Interviewer: The target is the redox-sensing transcriptional repressor Rex, from the FCB group: MEKISDLTVHRLVLYRKLLKRLMNEGQKSVYSYKLATMAGRTPAQVRRDLMEVGYFGTPVHGYSVEELKKSIDDFIDHPQGQEVAIIGLGNLGRAILDYCRGLNPKLNITVAFDKDPKKVDRIINGCKCYHIDKLVEVIREKNIKVAILSIPADDAQSVADGLVEAGIKAILNYSPGRLYIPENIYVENRDMMLALEKAAFFAKIIEEGKSYGKIRH

The starting nanobody, numbered sequentially along its chain, is: QVQLQESGGGLVQAGGSLRLSCAASGRTSSIRLMGWFRQAPGKEREFVTAIGWRLGHTNYADSVKGRFTISRDNAKNTAYLQMNSLKPEDTAVYYCAGLTDDNLSPYGENYYWGQGTQVTVSS

Folding the sequences together gives this model.
Amino acid sequence: MEKISDLTVHRLVLYRKLLKRLMNEGQKSVYSYKLATMAGRTPAQVRRDLMEVGYFGTPVHGYSVEELKKSIDDFIDHPQGQEVAIIGLGNLGRAILDYCRGLNPKLNITVAFDKDPKKVDRIINGCKCYHIDKLVEVIREKNIKVAILSIPADDAQSVADGLVEAGIKAILNYSPGRLYIPENIYVENRDMMLALEKAAFFAKIIEEGKSYGKIRH
Amino acid sequence: QVQLQESGGGLVQAGGSLRLSCAASGRTSSIRLMGWFRQAPGKEREFVTAIGWRLGHTNYADSVKGRFTISRDNAKNTAYLQMNSLKPEDTAVYYCAGLTDDNLSPYGENYYWGQGTQVTVSS
Repeated sequence: MEKISDLTVHRLVLYRKLLKRLMNEGQKSVYSYKLATMAGRTPAQVRRDLMEVGYFGTPVHGYSVEELKKSIDDFIDHPQGQEVAIIGLGNLGRAILDYCRGLNPKLNITVAFDKDPKKVDRIINGCKCYHIDKLVEVIREKNIKVAILSIPADDAQSVADGLVEAGIKAILNYSPGRLYIPENIYVENRDMMLALEKAAFFAKIIEEGKSYGKIRH
Repeated sequence: QVQLQESGGGLVQAGGSLRLSCAASGRTSSIRLMGWFRQAPGKEREFVTAIGWRLGHTNYADSVKGRFTISRDNAKNTAYLQMNSLKPEDTAVYYCAGLTDDNLSPYGENYYWGQGTQVTVSS
């Protein structure tokens, strides 16, 4: 059986976002070449991705925006929804929580952990905050499989080890540095400073009149 | 380049079950999606169900969800439709449909269609 690739999932999430935009604009149908142009992909790539989610378009009018979005939603989202934990309610953690709130009704960030006693047992940005010492207990009790990590580098590895012990299957990591995680756990790294340094390097190269390779996603 | 042949239709009483098969032949390695449509007398052809050929993800029309199950056997290039708890409203000609990765038409005219098999559900 073929494995689903990370790049395919990335493209499907992008298509869902574009389809939501089209729905908000009142558009009812879209052809594959138009969706491909919006996504920066070829029509063939778009069609292959959509076949994976089991979607037949209508023969006359291209893709139904609403039906296609629903097919992608059913492919991507857990049917019962997923509860998500966030570790670290500093400035960045609270910003992530505010940004993500309400964007996907199938993903609910409702549990938080922090070591600051002033935050414990409070509702912060819609999340009940527990002391970090309760990490494994609460994650297990609530059967949470997805965690967001937004803590200082010094603490990140030991917290990640606890998340794995507690049964976490995926980590969205905003903490600096690399986590050493078993291969059966999905890790998505978002090192913001690394991204800024890379952007600044390419600004320098472009200013110097040098060519560069464009990274495709 | 792909030919589709349905089988398994027939007459059944309400509440009964049928299993349809759709065997693909020809350039079957290009198949990416298989599914079923149906057409009742005097009505337009409507989507019933589909299965992604590579990963096996399924999609169902609301009217059949929970009663119908699509599956595939990639080695035999065959899709199956198990229809349970059949109702008189399910009476239609059932068409197998297939889509390959070399279909380019934005109009969908490159779908491969079977000849259809009659399903009749009596009360």

Designer: Every structure and binding effect here comes from computed predictions, not measurements.

Interviewer: Binder Gly35, in CDR1, only grazes target Phe56. Can p.Gly35Lys out-bind the starting template in the prediction?

Designer: No, it falls short. The lysine hydrogen-bonds to the backbone of target Tyr55 and Gly57, but binder Leu33, Phe37 and Ala50 all lose their packing on target Phe56. The long, charged side chain probably disrupts that ring's hydrophobic pocket.

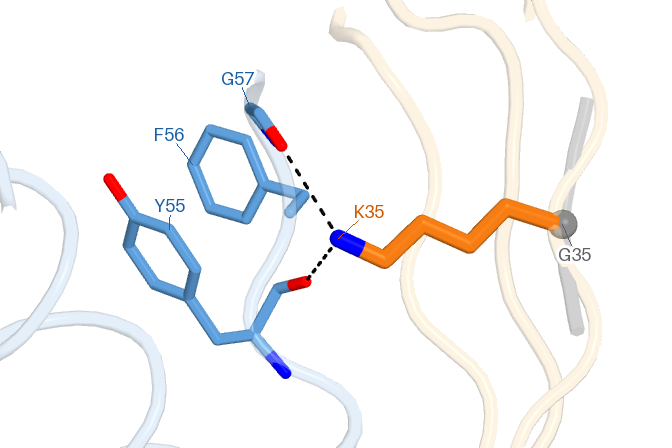
The p.Gly35Lys site, with the old residue gray, the new one orange, and target Tyr55, Phe56 and Gly57 blue. Throughout, dashed lines are the polar contacts of just the one model drawn; some don't hold up in repeat predictions, and the text doesn't count them.

Interviewer: Binder Leu99, in CDR3, rests against target Met51. Does p.Leu99Asn weaken or strengthen the predicted association?

Designer: It strengthens it, and this candidate becomes the template. Asparagine rests against the same methionine, so the contacts don't explain the gain.

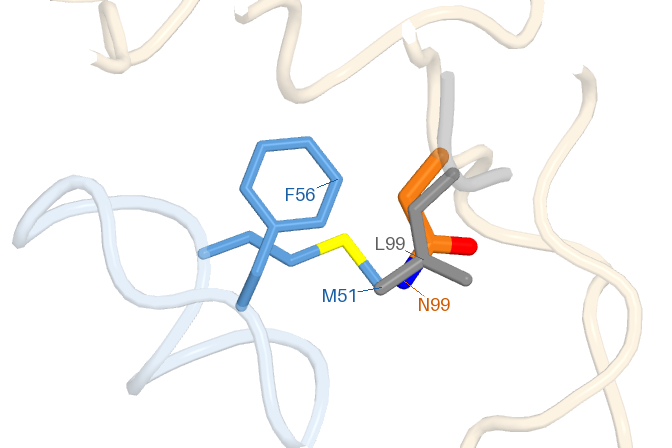
The p.Leu99Asn change beside target Met51 and Phe56.

Interviewer: Binder Leu55, in CDR2, contacts target Glu2, Ile4 and Phe75, while binder Tyr107, in CDR3, meets target Tyr31. Do p.Leu55Tyr and p.Tyr107Gly together push predicted affinity up or down?

Designer: Up, and both join the template. Binder Tyr55 lies against target Glu2, Lys3, Ile4 and Glu52 and hydrogen-bonds to Thr8. Binder Pro106 gains packing on target Tyr31 and a backbone hydrogen bond with Ser32. Binder Arg54 trades its salt bridge with target Glu52 for a backbone hydrogen bond, and binder Asn59 releases target Ser71. Tyrosine may add polar reach while glycine lets CDR3 settle closer, but their contributions can't be separated.

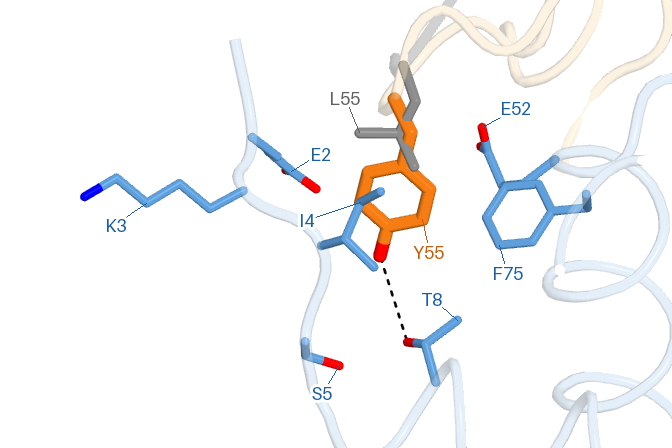
The p.Leu55Tyr change among target Glu2, Lys3, Ile4, Thr8, Glu52 and Phe75.

Interviewer: That tyrosine now spans the target's N-terminal stretch and Glu52. Is predicted binding diminished by p.Tyr55Arg?

Designer: Yes, greatly. Arginine keeps those packing partners, forms a salt bridge with target Glu52 and bonds to the Lys3 backbone. However, the bond to target Thr8 goes, and binder Arg54 loses its hold on target Glu52. The adjacent arginines may compete for that glutamate.

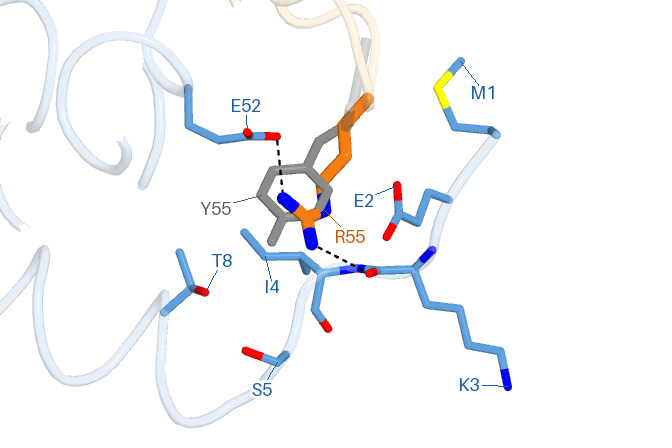
The p.Tyr55Arg change near target Glu2, Lys3, Ile4, Thr8 and Glu52.

Interviewer: Binder Gly107 brushes target Tyr31, Gly57, Gly62 and Tyr63. Good or bad for predicted binding: p.Gly107Gln?

Designer: Bad. Glutamine finds no lasting partner, and binder Pro106 loses its packing on target Tyr31 and Tyr33 and its backbone pairing with Ser32. A side chain here seems to hold the loop away.

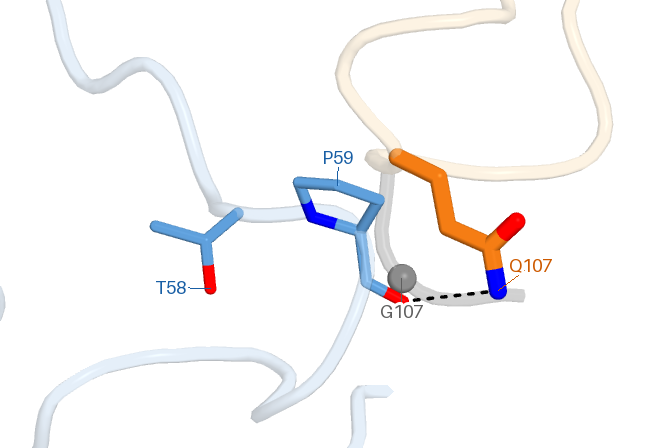
The p.Gly107Gln change near target Thr58 and Pro59, with the old binder laid onto the new pose.

Interviewer: Binder Gly52, in CDR2, lightly touches target Met51 and Glu52. Is p.Gly52Asp expected to out-bind the template?

Designer: No, it falls far short, and the binder can't be placed reliably. There may be too little room for a side chain, particularly an acidic one beside target Glu52.

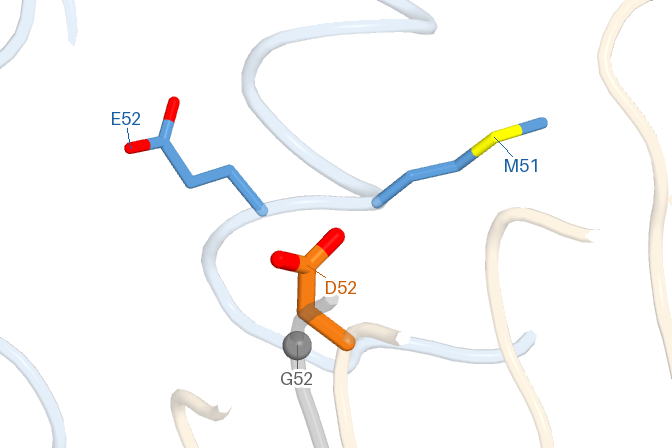
The p.Gly52Asp change beside target Met51 and Glu52.

Interviewer: Binder Arg54 lies against target Glu2 and Glu52, salt-bridging the former and bonding through its backbone to the latter. Binder Ala97 touches target Phe56. Do p.Arg54Ser and p.Ala97Ser weaken or strengthen the modelled association?

Designer: They weaken it. Binder Ser54 hydrogen-bonds with both glutamates, and binder Ser97 still touches the phenylalanine. The cost could come from the lost salt bridge, a hydroxyl in a hydrophobic pocket, or both.

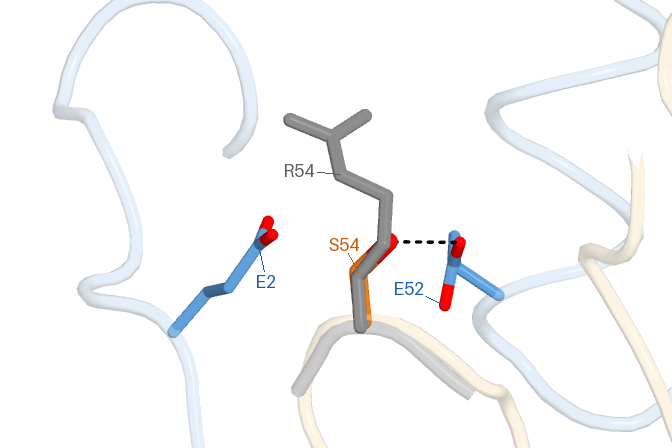
The p.Arg54Ser change with target Glu2 and Glu52.

Interviewer: Binder Asn59 bonds to the backbone of target Gly54. Binder Pro106 sits against target Tyr31 and Tyr33 and bonds to Ser32. Which way do p.Asn59Thr and p.Pro106Leu move predicted affinity?

Designer: Down. Threonine keeps the bond to target Gly54 and adds packing there. Leucine touches target Tyr31, Ser32 and Gly62, but lacks the Ser32 hydrogen bonds and Tyr33 contact. Losing proline's rigidity may matter, though threonine could share the blame.

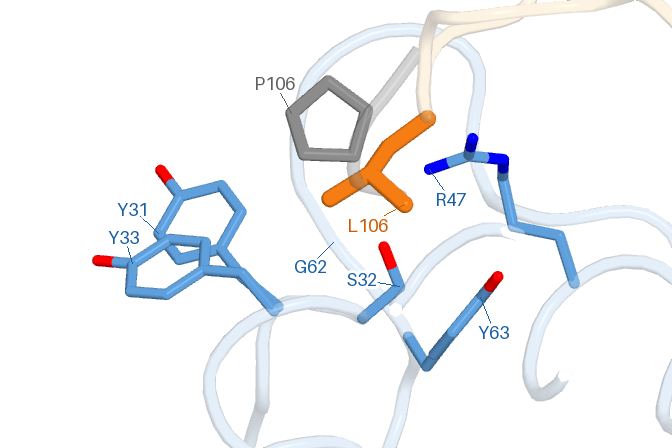
The p.Pro106Leu change near target Tyr31, Ser32, Tyr33 and Gly62.

Interviewer: Binder Asp101, in CDR3, leans on target Arg48. Is computed binding diminished by p.Asp101Asn?

Designer: No, it is about the same, and the template keeps aspartate. Asparagine makes the same contact, suggesting that the negative charge adds little.

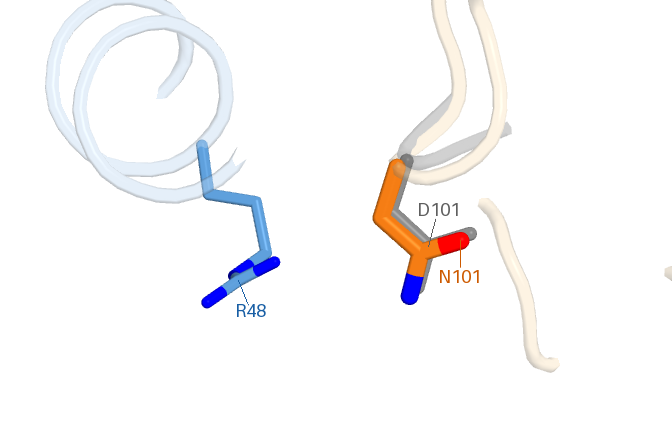
The p.Asp101Asn change beside target Arg48.

Interviewer: Binder His57 contacts target Val53 and Phe75, and the backbone of binder Asn103 bonds to target Arg47. Good or bad for predicted binding: p.His57Tyr with p.Asn103Thr?

Designer: Very bad. No dependable arrangement of the complex emerges. The larger ring might crowd CDR2, or the branched threonine might distort CDR3, but neither change is tested alone.

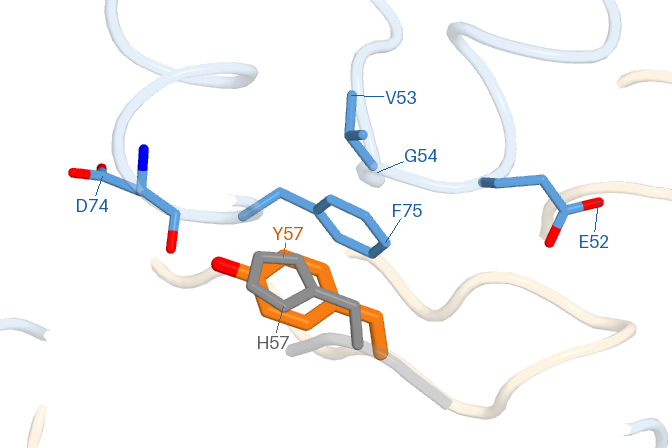
The p.His57Tyr change near target Val53, Asp74 and Phe75.

Interviewer: Binder Tyr55 lines the target's N-terminal stretch and bonds to Thr8, while binder Asp101 meets target Arg48. Can a candidate with p.Tyr55Asn and p.Asp101Glu beat the template's predicted binding?

Designer: No, it trails by a wide margin. Asparagine only bonds to the backbone of target Glu52, and the new glutamate leaves target Arg48 and just skims Met51. Binder Arg54 also loses target Glu52. Asparagine is probably too short to replace the ring, although either change could contribute.

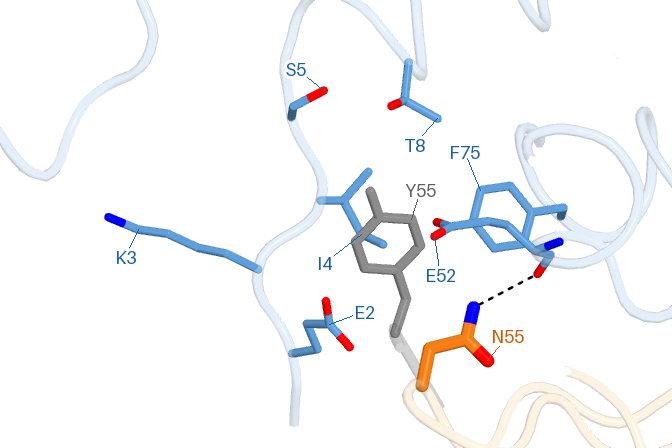
The p.Tyr55Asn change among target Glu2, Lys3, Ile4, Thr8 and Glu52.

Interviewer: Binder Asn99 rests on target Met51. Does the reversal, p.Asn99Leu, weaken or strengthen the predicted association?

Designer: It weakens it sharply. Leucine touches target Phe56 as well as Met51, yet binder Asn103 loses its bond to target Arg47, and binder Pro106 leaves target Tyr31. Binder Arg54 swaps its backbone bond to target Glu52 for a salt bridge. Leucine may shift CDR3, costing more elsewhere than it gains locally.

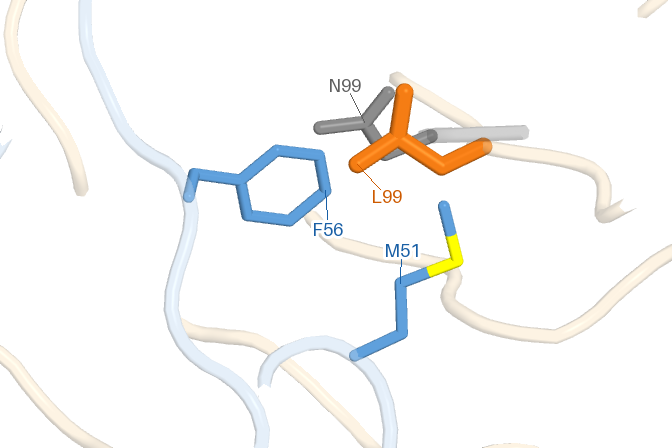
The p.Asn99Leu change beside target Met51 and Phe56.

Interviewer: Binder Leu33, in CDR1, nestles against target Met51, Gly54 and Phe56, and binder Asn59 bonds to that glycine's backbone. Do p.Leu33Tyr and p.Asn59Tyr send expected affinity up or down?

Designer: Far down. The binder's position becomes uncertain, so contacts offer no explanation. Plausibly, one or both rings are too bulky for the close approach to target Gly54.

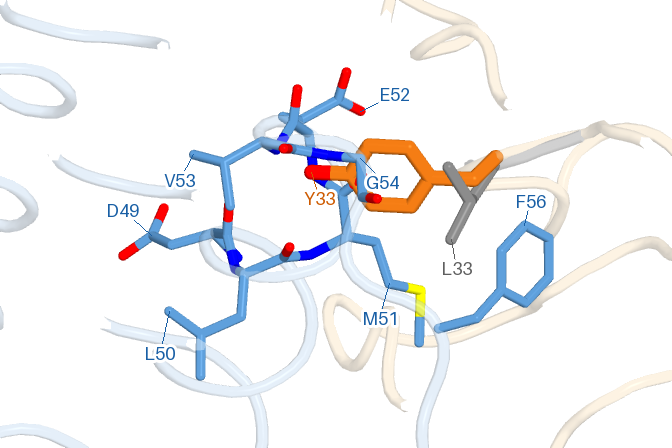
The p.Leu33Tyr change near target Met51, Gly54 and Phe56, with the variant laid onto the earlier design's pose.

Interviewer: Binder Gly52 sits just within reach of target Met51 and Glu52. Is modelled binding diminished by p.Gly52Phe?

Designer: Yes, severely, with no trustworthy bound position. Since acidic and aromatic replacements both fare badly, the constraint is probably space or a backbone shape that favors glycine.

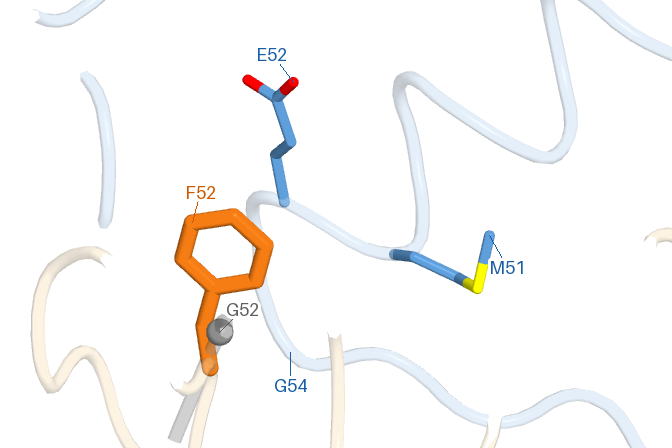
The p.Gly52Phe change with target Met51, Glu52 and Gly54.

Interviewer: Binder Pro106 contacts target Tyr31 and Tyr33 and pairs with the Ser32 backbone. Good or bad for predicted binding: p.Pro106Trp?

Designer: Bad. Tryptophan keeps only target Tyr33. Like leucine here, it loses the hydrogen bonds to target Ser32, suggesting that compact, rigid proline positions the backbone for them.

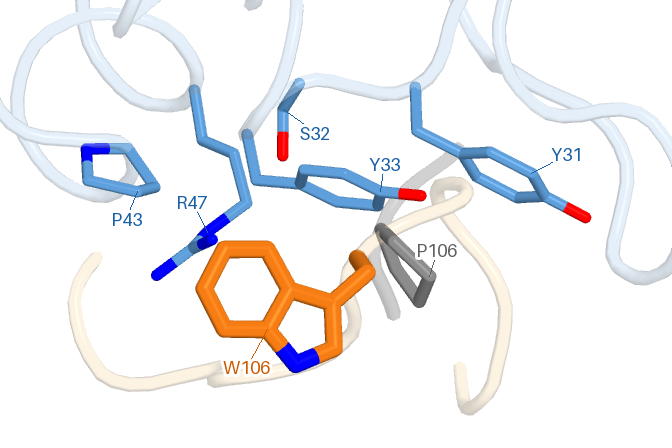
The p.Pro106Trp change near target Tyr31, Ser32 and Tyr33.

Interviewer: Binder Leu33 touches target Met51, Gly54 and Phe56, and the backbone of binder Trp53 bonds to target Glu52. Can p.Leu33Ile with p.Trp53His out-bind the template in the prediction?

Designer: No, it falls far behind. Isoleucine keeps leucine's partners and adds target Tyr55, while histidine keeps the backbone bond. The contacts don't account for the drop, and neither change can be singled out.

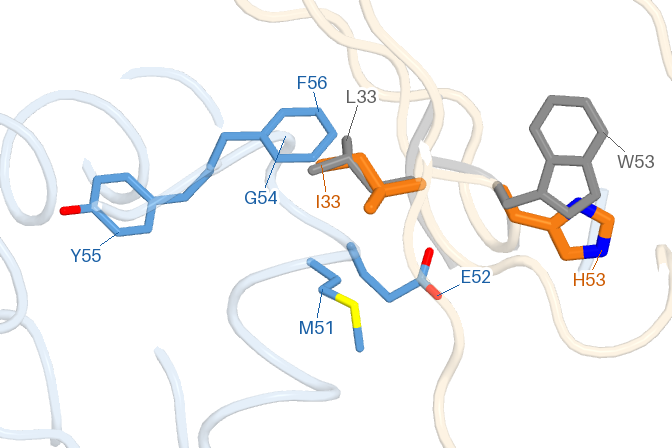
The p.Leu33Ile and p.Trp53His changes with target Met51, Glu52, Gly54, Tyr55 and Phe56.

Interviewer: Which candidate is best overall?

Designer: The template carrying p.Leu55Tyr, p.Leu99Asn and p.Tyr107Gly. Its predicted binding is far better than the starting design's, with moderate confidence in the interface. Its sequence is: QVQLQESGGGLVQAGGSLRLSCAASGRTSSIRLMGWFRQAPGKEREFVTAIGWRYGHTNYADSVKGRFTISRDNAKNTAYLQMNSLKPEDTAVYYCAGNTDDNLSPGGENYYWGQGTQVTVSS

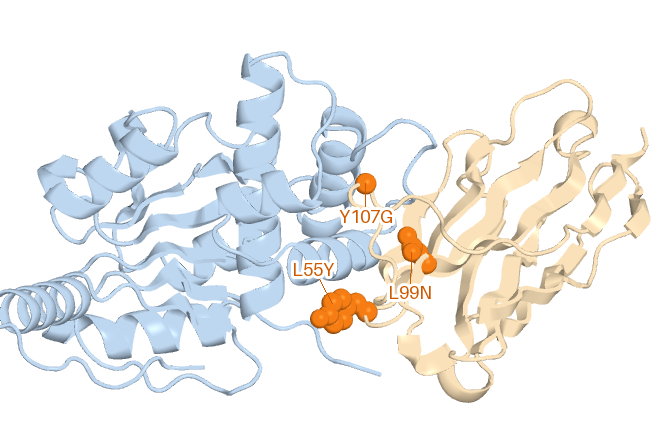
The whole final complex, with the target pale blue, the binder pale orange and side chains that differ from the start as orange spheres.

Interviewer: What does this target want from a binder?

Designer: The predictions favor a hydrophobic pocket for target Phe56, built from binder Leu33, Phe37, Phe47, Ala50, Ala97 and Tyr111, with Gly35 leaving room. In CDR2, they favor glycine at 52, arginine at 54 facing target Glu2 and Glu52, and tyrosine at 55 for packing and a hydrogen bond to target Thr8. In CDR3, they favor asparagine over leucine at 99, and proline then glycine at 106 and 107 against target Tyr31 to Tyr33. Binder position 101 accepts aspartate or asparagine.

Binder Leu33, Trp53, Arg54, His57, Asn59, Ala97 and Asn103 look worth keeping, though that evidence comes only from paired changes. The predictions argue against putting charge in the pocket, filling the space at the interface glycines, or adding a local contact at the expense of its neighbors.